# Antibody substitutions against Burkholderia citramalate synthase

Target, citramalate synthase from Burkholderia (possibly one domain): MDDEVCTTHTHVARPRVMQTTSERYRGIVHLHRIGEDPGTSEQYDTEGDFASDVEARDAARTLARRLLEEQIQGHEKAQGID

Starting antibody Fv: VH: QVQLQESGPGLVKPSETLSLTCTVSGGSISSSSYSWGWIRQPPGKGLEWIGSIYSSENTDYNPSLKSRVTISVDTSKNQFSLKMNSMTAADTAVYYCARDLPERPWPGVILRLNGFGYWGQGTLVTVSS VL: QSALTQPPSVSGAPGQRVAISCTGSSANIGAGYKVHWYQQLPRTAPKLLIYGNDKRFSGVPDRFSGSQSGTSASLVITGLQPEDEADYFCQSYDSSLSAYVFGTGTKVTVL

Here is the predicted structure of the unmutated complex.
């Protein structure tokens, strides 16, 4: 079971790896505010896939750290959908 | 612009299996950026999420329907499909396929919003003997 | 008994303001799950209007706005137009049901 967790005073980030094909992997991060149901987690994916689960996990860890440092507040200025 | 089109029989007998296909054009179902969903609406009533699938074949199903639902993807045909066993009159509805609604907070990062940005036109499925 | 409850109908004259409530619980909106809003014109598929509580989807006029507070959300239409006559549905996630849930729907009538 993957139990990796990164935490600040306000948020919990769980970096994970998802296999997208037999040979490709994607980094994902589940992020939720402390005190909220983990089921409310927002899922952030790396847009690209990686050739190994090690690379994908490193990317997921990097994304988790960035999300915790930059806070959810900044995502409202993100690029539009499609 | 992505477009979705449902196809399948409009009439199903009680206890039989419904099989629907959604054909995607103007975009690729093999893109890892999106998930693809099925939602239904009984005539004159509200909407019910059935389930969703990624191109990697990871699925997420409404627990109330999970025991009789299978969603699958065929990337070579740019299609995804719904099978629902043991149909009853209560399953009469318009069935929609839809694509999810990702946001990009930074280049190379996708936020999953758990909403549906693009919908097919819907297909009425009637369960009647 | 629905997880998200909306008034069955609201009405207004052209140019007026109407508000549609979406009442949830601690298992859905109150737990922090985002609210999305859809417009369904007669005999058509739903169209996304508002996502993430308060963000307008591409091409949606700024007379549509959304908000969330506590266990409830609201869609507001200002400057009501005849083409706004439609059904409106909210949508969120419910942890007790482990499912995405849609509101009961509101018919907007333009007088």
């Amino acid at each position: 079971m993957d139990d990796e967790v990164c935490t600040t005073h306000t948020h919990v980030a769980r970096p994970r790896v998802m296999q997208t094909t037999s040979e490709r992997y994607r980094g994902i991060v589940h992020l939720h505010r402390i005190g909220e149901d983990p089921g409310t987690s927002e899922q952030y994916d790396t847009e690209g896939d990686f050739a190994s689960d090690v690379e994908a996990r490193d990317a997921a860890r990097t994304l988790a750290r960035r999300l915790l440092e930059e806070q959810i507040q900044g995502h409202e200025k993100a690029q539009g959908i499609d | 612009q992505v477009q979705l089109q449902e196809s399948g029989p409009g009439l199903v007998k009680p206890s039989e299996t419904l099989s629907l296909t959604c054909t995607v054009s103007g975009g690729s179902i093999s893109s890892s950026s999106y998930s693809w969903g099925w939602i239904r609406q009984p005539p004159g009533k509200g909407l019910e999420w059935i389930g969703s699938i990624y191109s990697s074949e990871n699925t997420d199903y409404n627990p109330s329907l999970k025991s009789r639902v299978t969603i699958s993807v065929d990337t070579s045909k740019n299609q995804f499909s719904l099978k629902m066993n043991s149909m009853t009159a209560a399953d009469t509805a318009v069935y929609y396929c839809a694509r999810d609604l990702p946001e990009r907070p930074w280049p190379g990062v996708i936020l999953r919003l758990n909403g549906f940005g693009y919908w097919g036109q819907g297909t009425l499925v009637t369960v009647s003997s | 008994q629905s997880a998200l409850t909306q008034p069955p109908s609201v009405s207004g004259a052209p140019g007026q303001r109407v508000a549609i409530s979406c009442t949830g619980s601690s298992a859905n909106i109150g737990a922090g799950y985002k609210v999305h809003w859809y417009q369904q014109l007669p005999r058509t598929a739903p169209k996304l209007l508002i996502y993430g509580n308060d963000k307008r989807f591409s091409g949606v006029p700024d007379r549509f706005s959304g908000s969330q507070s506590g266990t409830s959300a609201s869609l507001v239409i200002t400057g009501l137009q005849p083409e706004d006559e439609a059904d409106y549905f909210c949508q969120s996630y419910d942890s007790s049901l482990s499912a995405y849930v849609f509101g009961t729907g509101t018919k907007v009538t333009v007088l």

HC and LC mark the antibody's heavy and light chains, each numbered sequentially; unprefixed residues are the target's. All structures and outcomes here are computed, and none is measured.

The site centres on the target's E42–T46 strand and adjoining E47. CDR-H3 pairs with this stretch through backbone hydrogen bonds, while HC W106 rests against a helix at R66, L67 and E70. Each mutant is built on, and compared with, the best so far: the working design.

## 1. Can I order HC R112S + LC K55N without losing binding?

Prediction: No, binding likely drops sharply, and no reliable pose emerges. HC R112 pairs with the Q43 backbone and salt-bridges D45, a charge serine cannot balance. LC K55 has no steady contact, so losing arginine is the likelier cause.

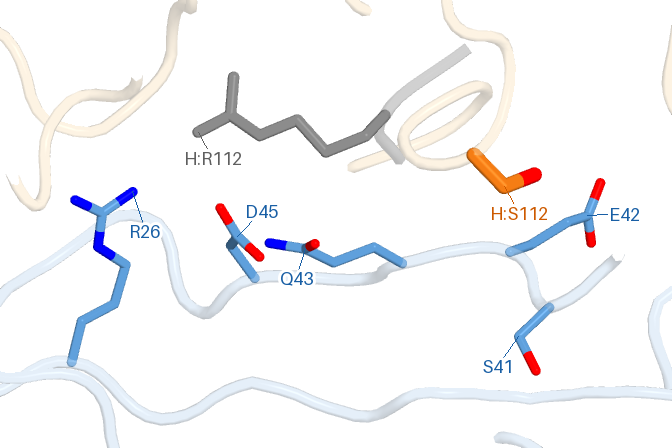
HC R112S on the earlier pose near R26, Q43 and D45, with the old side chain gray, the new orange and target residues blue. Throughout, dashed lines are the polar contacts of just the one model drawn; only those that persist from model to model count as bonds in the text.

## 2. Is HC L101D + HC L111V + HC Y118D likely to harm binding?

Prediction: Yes, likely very harmful; the model cannot place the antibody confidently. Valine shortens HC L111, which lies against E42 and Y44. The other positions lack steady contacts, but their new aspartates may be repelled by this acidic site.

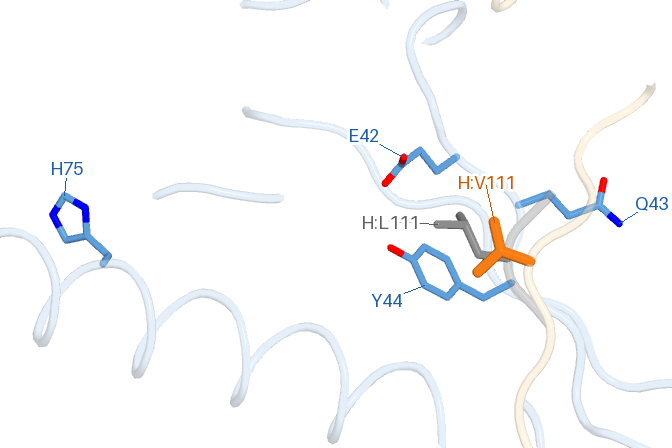
HC L111V near E42, Q43, Y44 and H75.

## 3. How does HC S55Y + LC Y33H + LC F57L affect binding strength?

Prediction: It increases. In CDR-H2, HC Y55 reaches where serine does not, covering M18, T20 and R26 and hydrogen-bonding to D45. LC L57 picks up I81, while LC H33 loses tyrosine's bond to G39. The new contacts apparently outweigh that loss, and this becomes the working design.

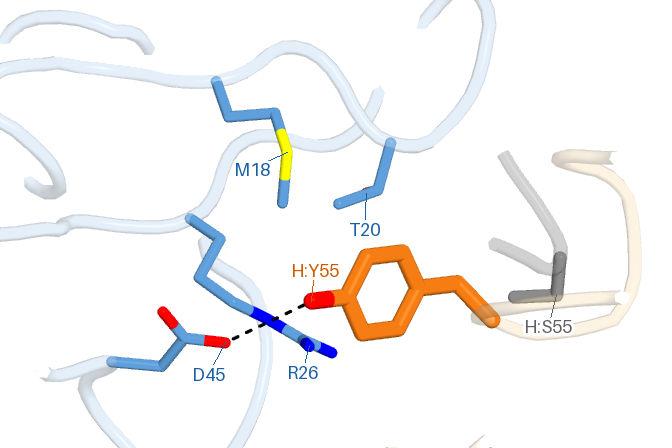
HC S55Y near M18, T20, R26 and D45.

## 4. Any binding penalty from HC R99L + HC Y118K + LC Y51L?

Prediction: Yes, a penalty. HC R99 and HC Y118 both hydrogen-bond to the backbone of D82, the last target residue; their replacements do not. A faint framework contact from LC Y51 to I81 also goes, and the pose shifts.

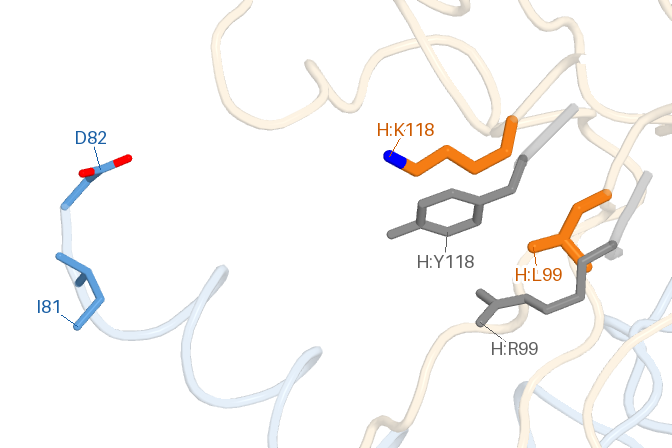
HC Y118K and HC R99L near I81 and D82.

## 5. Would HC Y55S + HC R104N + LC L57P destabilise the complex?

Prediction: Yes, likely severely, leaving no dependable pose. Neutral asparagine cannot reproduce the salt bridges from HC R104 to E47 and D82. The residues covering M18, T20 and I81 are replaced too, so the cause may be shared.

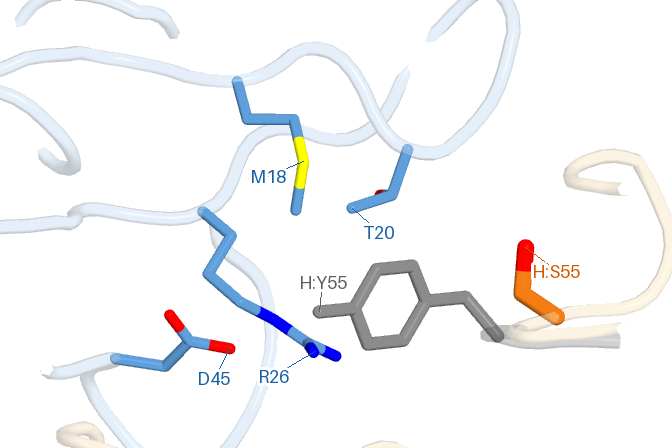
HC Y55S on the earlier pose near M18, T20, R26 and D45.

## 6. Can I order HC S33N + HC L111K without losing binding?

Prediction: Yes, binding should improve. HC K111 keeps leucine's contact with Y44 and adds salt bridges to E42 and E76; a long chain with a positive tip seems suited to both jobs. HC N33 trades a hydrogen bond with E47 for one with R26. Both join the working design.

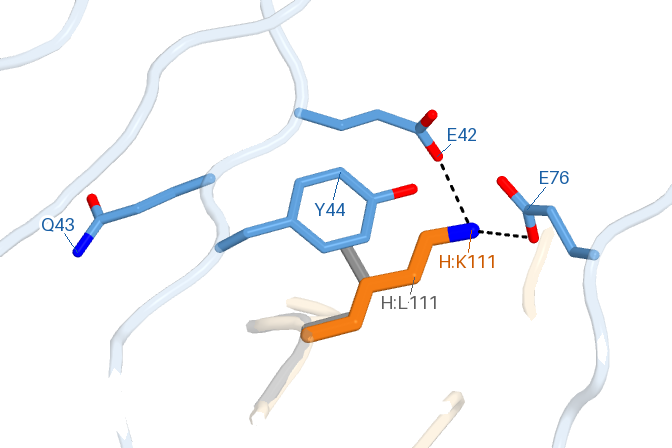
HC L111K near E42, Y44 and E76.

## 7. Is HC S32V + HC E103L likely to harm binding?

Prediction: No, likely neutral. HC V32 loses serine's side-chain bonds to R26 and D49 but keeps the backbone bond and leans on R26. HC L103 only grazes I81, and some D82 contacts fade, at little apparent cost. Neither substitution is kept.

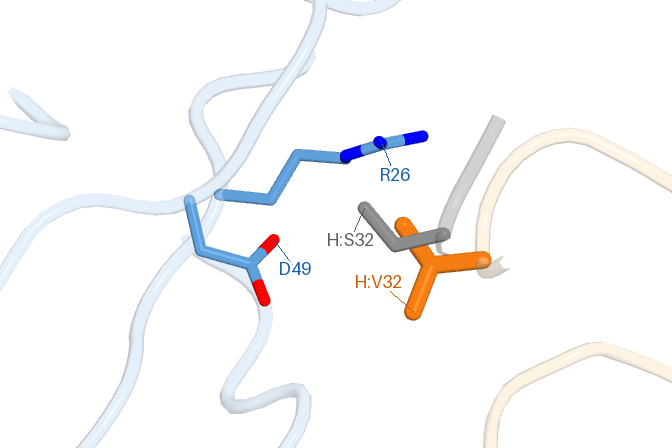
HC S32V near R26 and D49.

## 8. How does HC Y34W + HC Y118V affect binding strength?

Prediction: It decreases. Both tyrosines touch D82, HC Y34 also through a hydrogen bond, and neither replacement holds on. Tryptophan may be too bulky and valine too short. Bonds to D49 and G80 disappear as well.

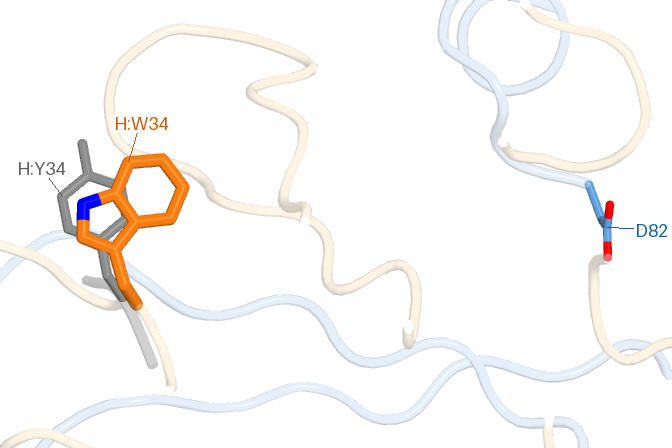
HC Y34W near D82.

## 9. Any binding penalty from HC S32V + HC L101A + HC G108Q?

Prediction: None, and no bonus either. HC V32 trades hydrogen bonds for packing against R26, and HC A101 loses I81. HC Q108 retains glycine's bond to E47, which needs only backbone atoms. The working design stands.

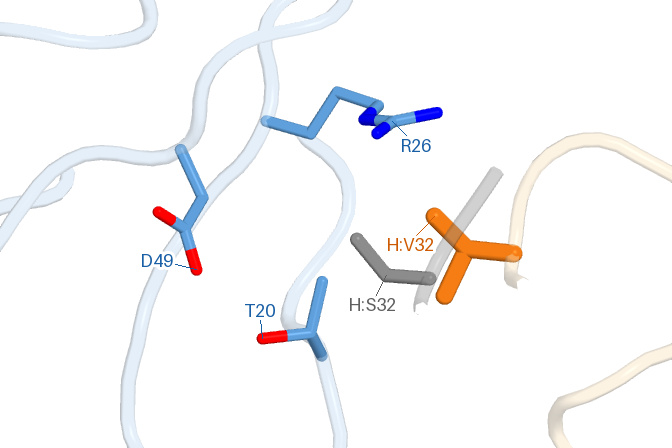
HC S32V near T20, R26 and D49.

## 10. Would HC Y55D + HC L101I + HC G108M destabilise the complex?

Prediction: Yes, it is likely destabilised. HC D55 gains a salt bridge to R26 but forfeits the ring's packing and bonds to Q43 and D45, whose charge may repel it. CDR-H1 also loses bonds to R26. HC I101 and HC M108 preserve their predecessors' contacts.

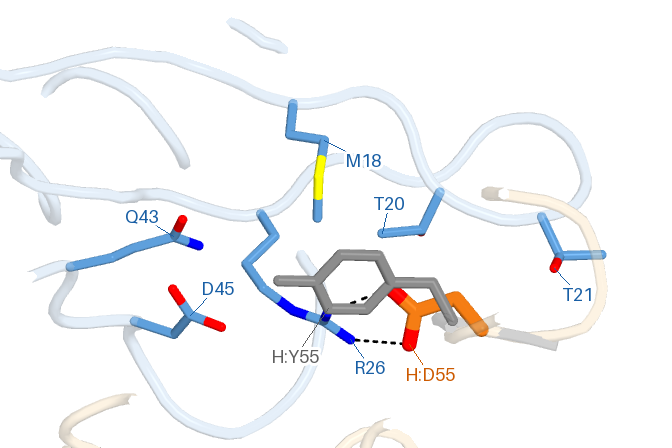
HC Y55D near M18, T20, R26, Q43 and D45.

## 11. Can I order HC Y34H + HC R104Y + HC W106K without losing binding?

Prediction: No, binding likely falls steeply, with no trustworthy pose. HC Y34's partner is D82, HC R104 bridges E47 and D82, and HC W106 covers the helix. Tyrosine lacks arginine's charge and lysine lacks tryptophan's broad face, but their effects cannot be separated.

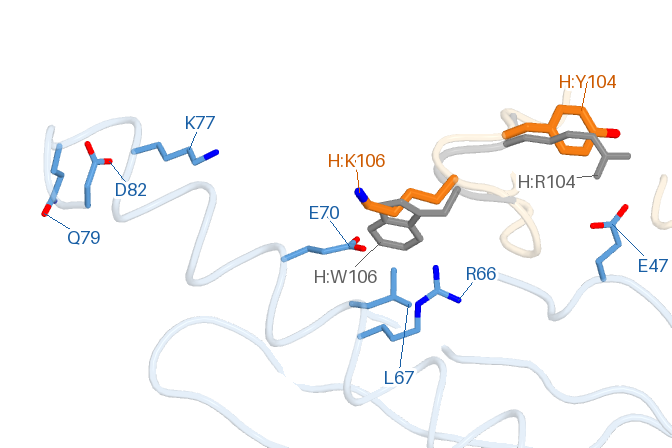
HC W106K and HC R104Y near E47, R66, L67, E70 and D82.

## 12. Is HC S32Y + HC Y118H + LC A31N likely to harm binding?

Prediction: Yes, likely harmful. HC Y32 rests on E47 and G48 instead of bonding to R26 and D49, perhaps being too large for serine's place. HC H118 and the unchanged HC Y34 both lose D82. LC N31, like alanine, merely brushes the target.

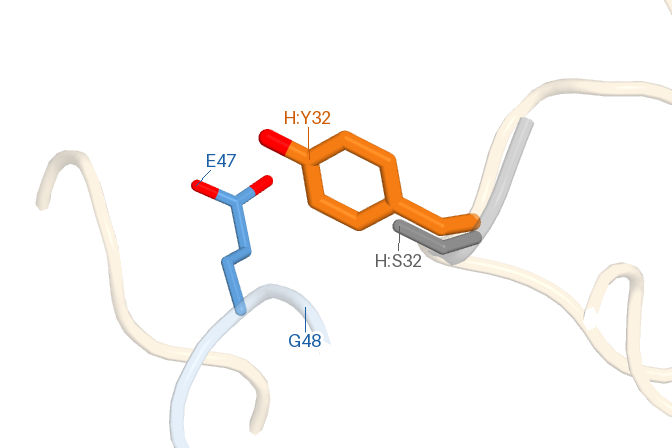
HC S32Y near E47 and G48, with the old binder laid onto the new pose.

## 13. How does HC W106D + LC Y51L affect binding strength?

Prediction: It decreases greatly. HC D106 salt-bridges R66 but sits near the like-charged E70 and gives up tryptophan's packing across R66, L67, E70 and K77. An ion pair seems a poor substitute for that surface. LC L51 also loses I81.

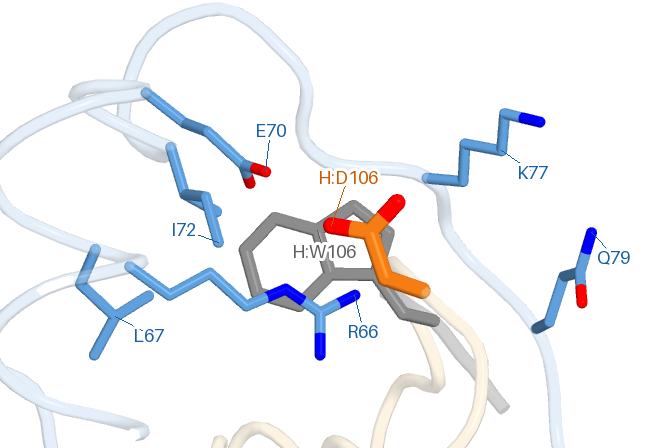
HC W106D near R66, L67, E70 and K77.

## 14. Any binding penalty from HC Y55S + HC L113I + LC H33F?

Prediction: None, and no bonus either. HC S55 loses all of tyrosine's contacts, and HC I113 a marginal one with I81. LC F33 adds G39 alongside T40, which may compensate, but the contacts do not fully explain the tie. Nothing is carried forward.

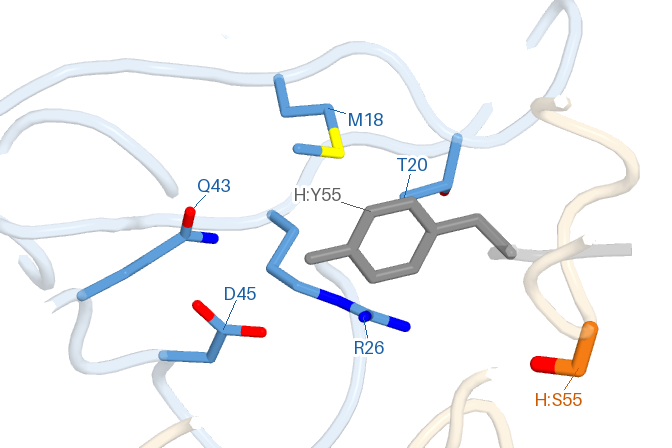
HC Y55S near M18, T20, R26, Q43 and D45.

## 15. Would HC Y55S + HC K111L destabilise the complex?

Prediction: Yes, stability likely falls. HC S55 manages only a bond to the T20 backbone. HC L111 still touches E42 and Y44 but cannot form salt bridges. Since mutant 14 tolerates HC Y55S, the lost charge probably matters, though it is not tested alone.

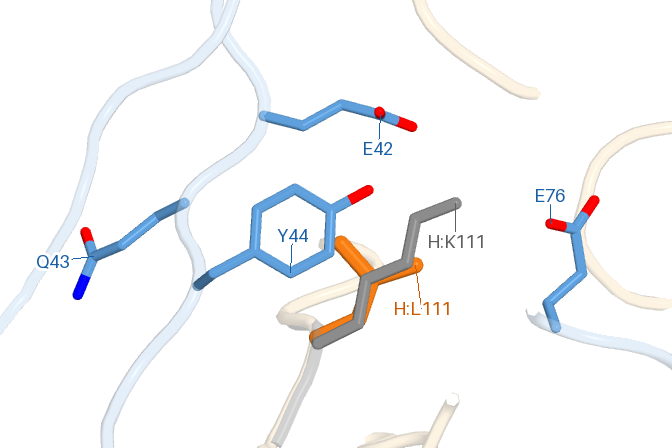
HC K111L near E42, Y44 and E76.

## 16. Can I order HC E103L + HC G108Q + HC L113T without losing binding?

Prediction: Yes, binding should improve. HC L103 contacts Q79 instead of I81 and removes a negative charge near an acidic surface. HC Q108 keeps the E47 backbone bond; HC T113 has no steady contact. CDR-H1 gains contacts with E47 and I81 while others fade. No single substitution can be credited, and all three enter the working design.

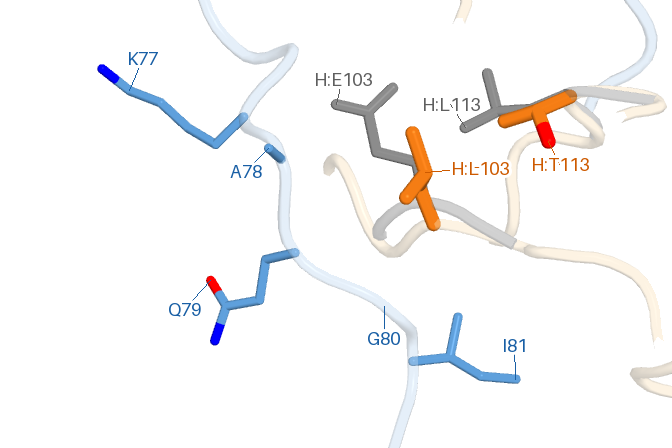
HC E103L and HC L113T near Q79, G80 and I81.

## 17. Is HC N33S + HC Y55S + LC L57H likely to harm binding?

Prediction: Yes, likely harmful. HC S33 keeps E47 but loses asparagine's contacts with R26 and I81. HC S55 holds T20 but not M18, Q43 or D45. Both serines seem short of reach. Neither LC L57 nor its replacement touches the target steadily.

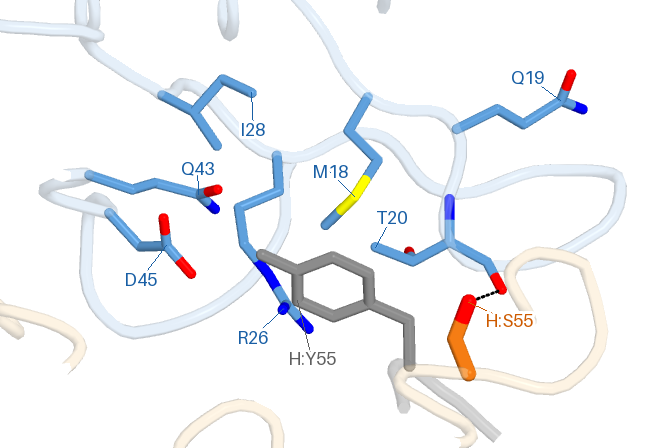
HC Y55S near M18, T20, Q43 and D45.

## What this target wants

The best design is mutant 16, which includes the substitutions of mutants 3 and 6. It is predicted to bind far better than the start, with a confidently modelled interface.

Final sequence: VH: QVQLQESGPGLVKPSETLSLTCTVSGGSISSSNYSWGWIRQPPGKGLEWIGSIYYSENTDYNPSLKSRVTISVDTSKNQFSLKMNSMTAADTAVYYCARDLPLRPWPQVIKRTNGFGYWGQGTLVTVSS VL: QSALTQPPSVSGAPGQRVAISCTGSSANIGAGHKVHWYQQLPRTAPKLLIYGNDKRLSGVPDRFSGSQSGTSASLVITGLQPEDEADYFCQSYDSSLSAYVFGTGTKVTVL

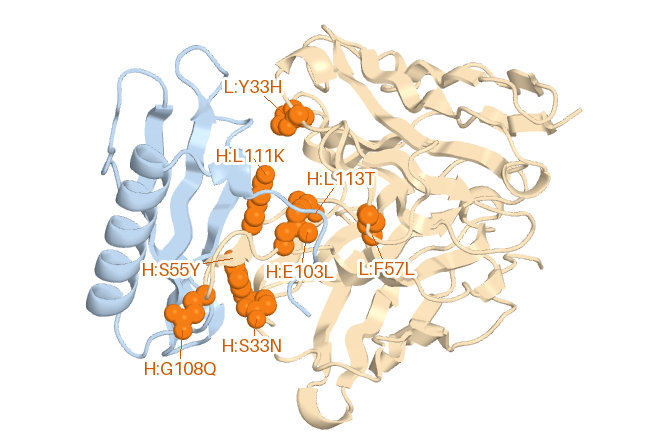
The final complex, target pale blue and binder pale orange, with side chains that differ from the start as orange spheres.

The predictions favor a CDR-H3 that pairs its backbone with Q43, D45 and E47 and meets the target's acids with positive side chains: HC R104 at E47, HC K111 at E42 and E76, and HC R112 at D45. They favor a broad aromatic, HC W106, on the helix around L67.

Around this core, they favor HC N33 bonding to R26 and E47, and HC Y34 and HC R99 holding D82. HC Y55 usefully covers M18 and T20, although one mutant does without it. HC position 32 tolerates serine or valine, and HC position 108 glycine or glutamine.

The predictions argue against adding aspartates at the interface, removing the CDR-H3 positive charges, or replacing HC W106 or HC Y118. Because every mutant combines substitutions, each of these preferences remains an inference.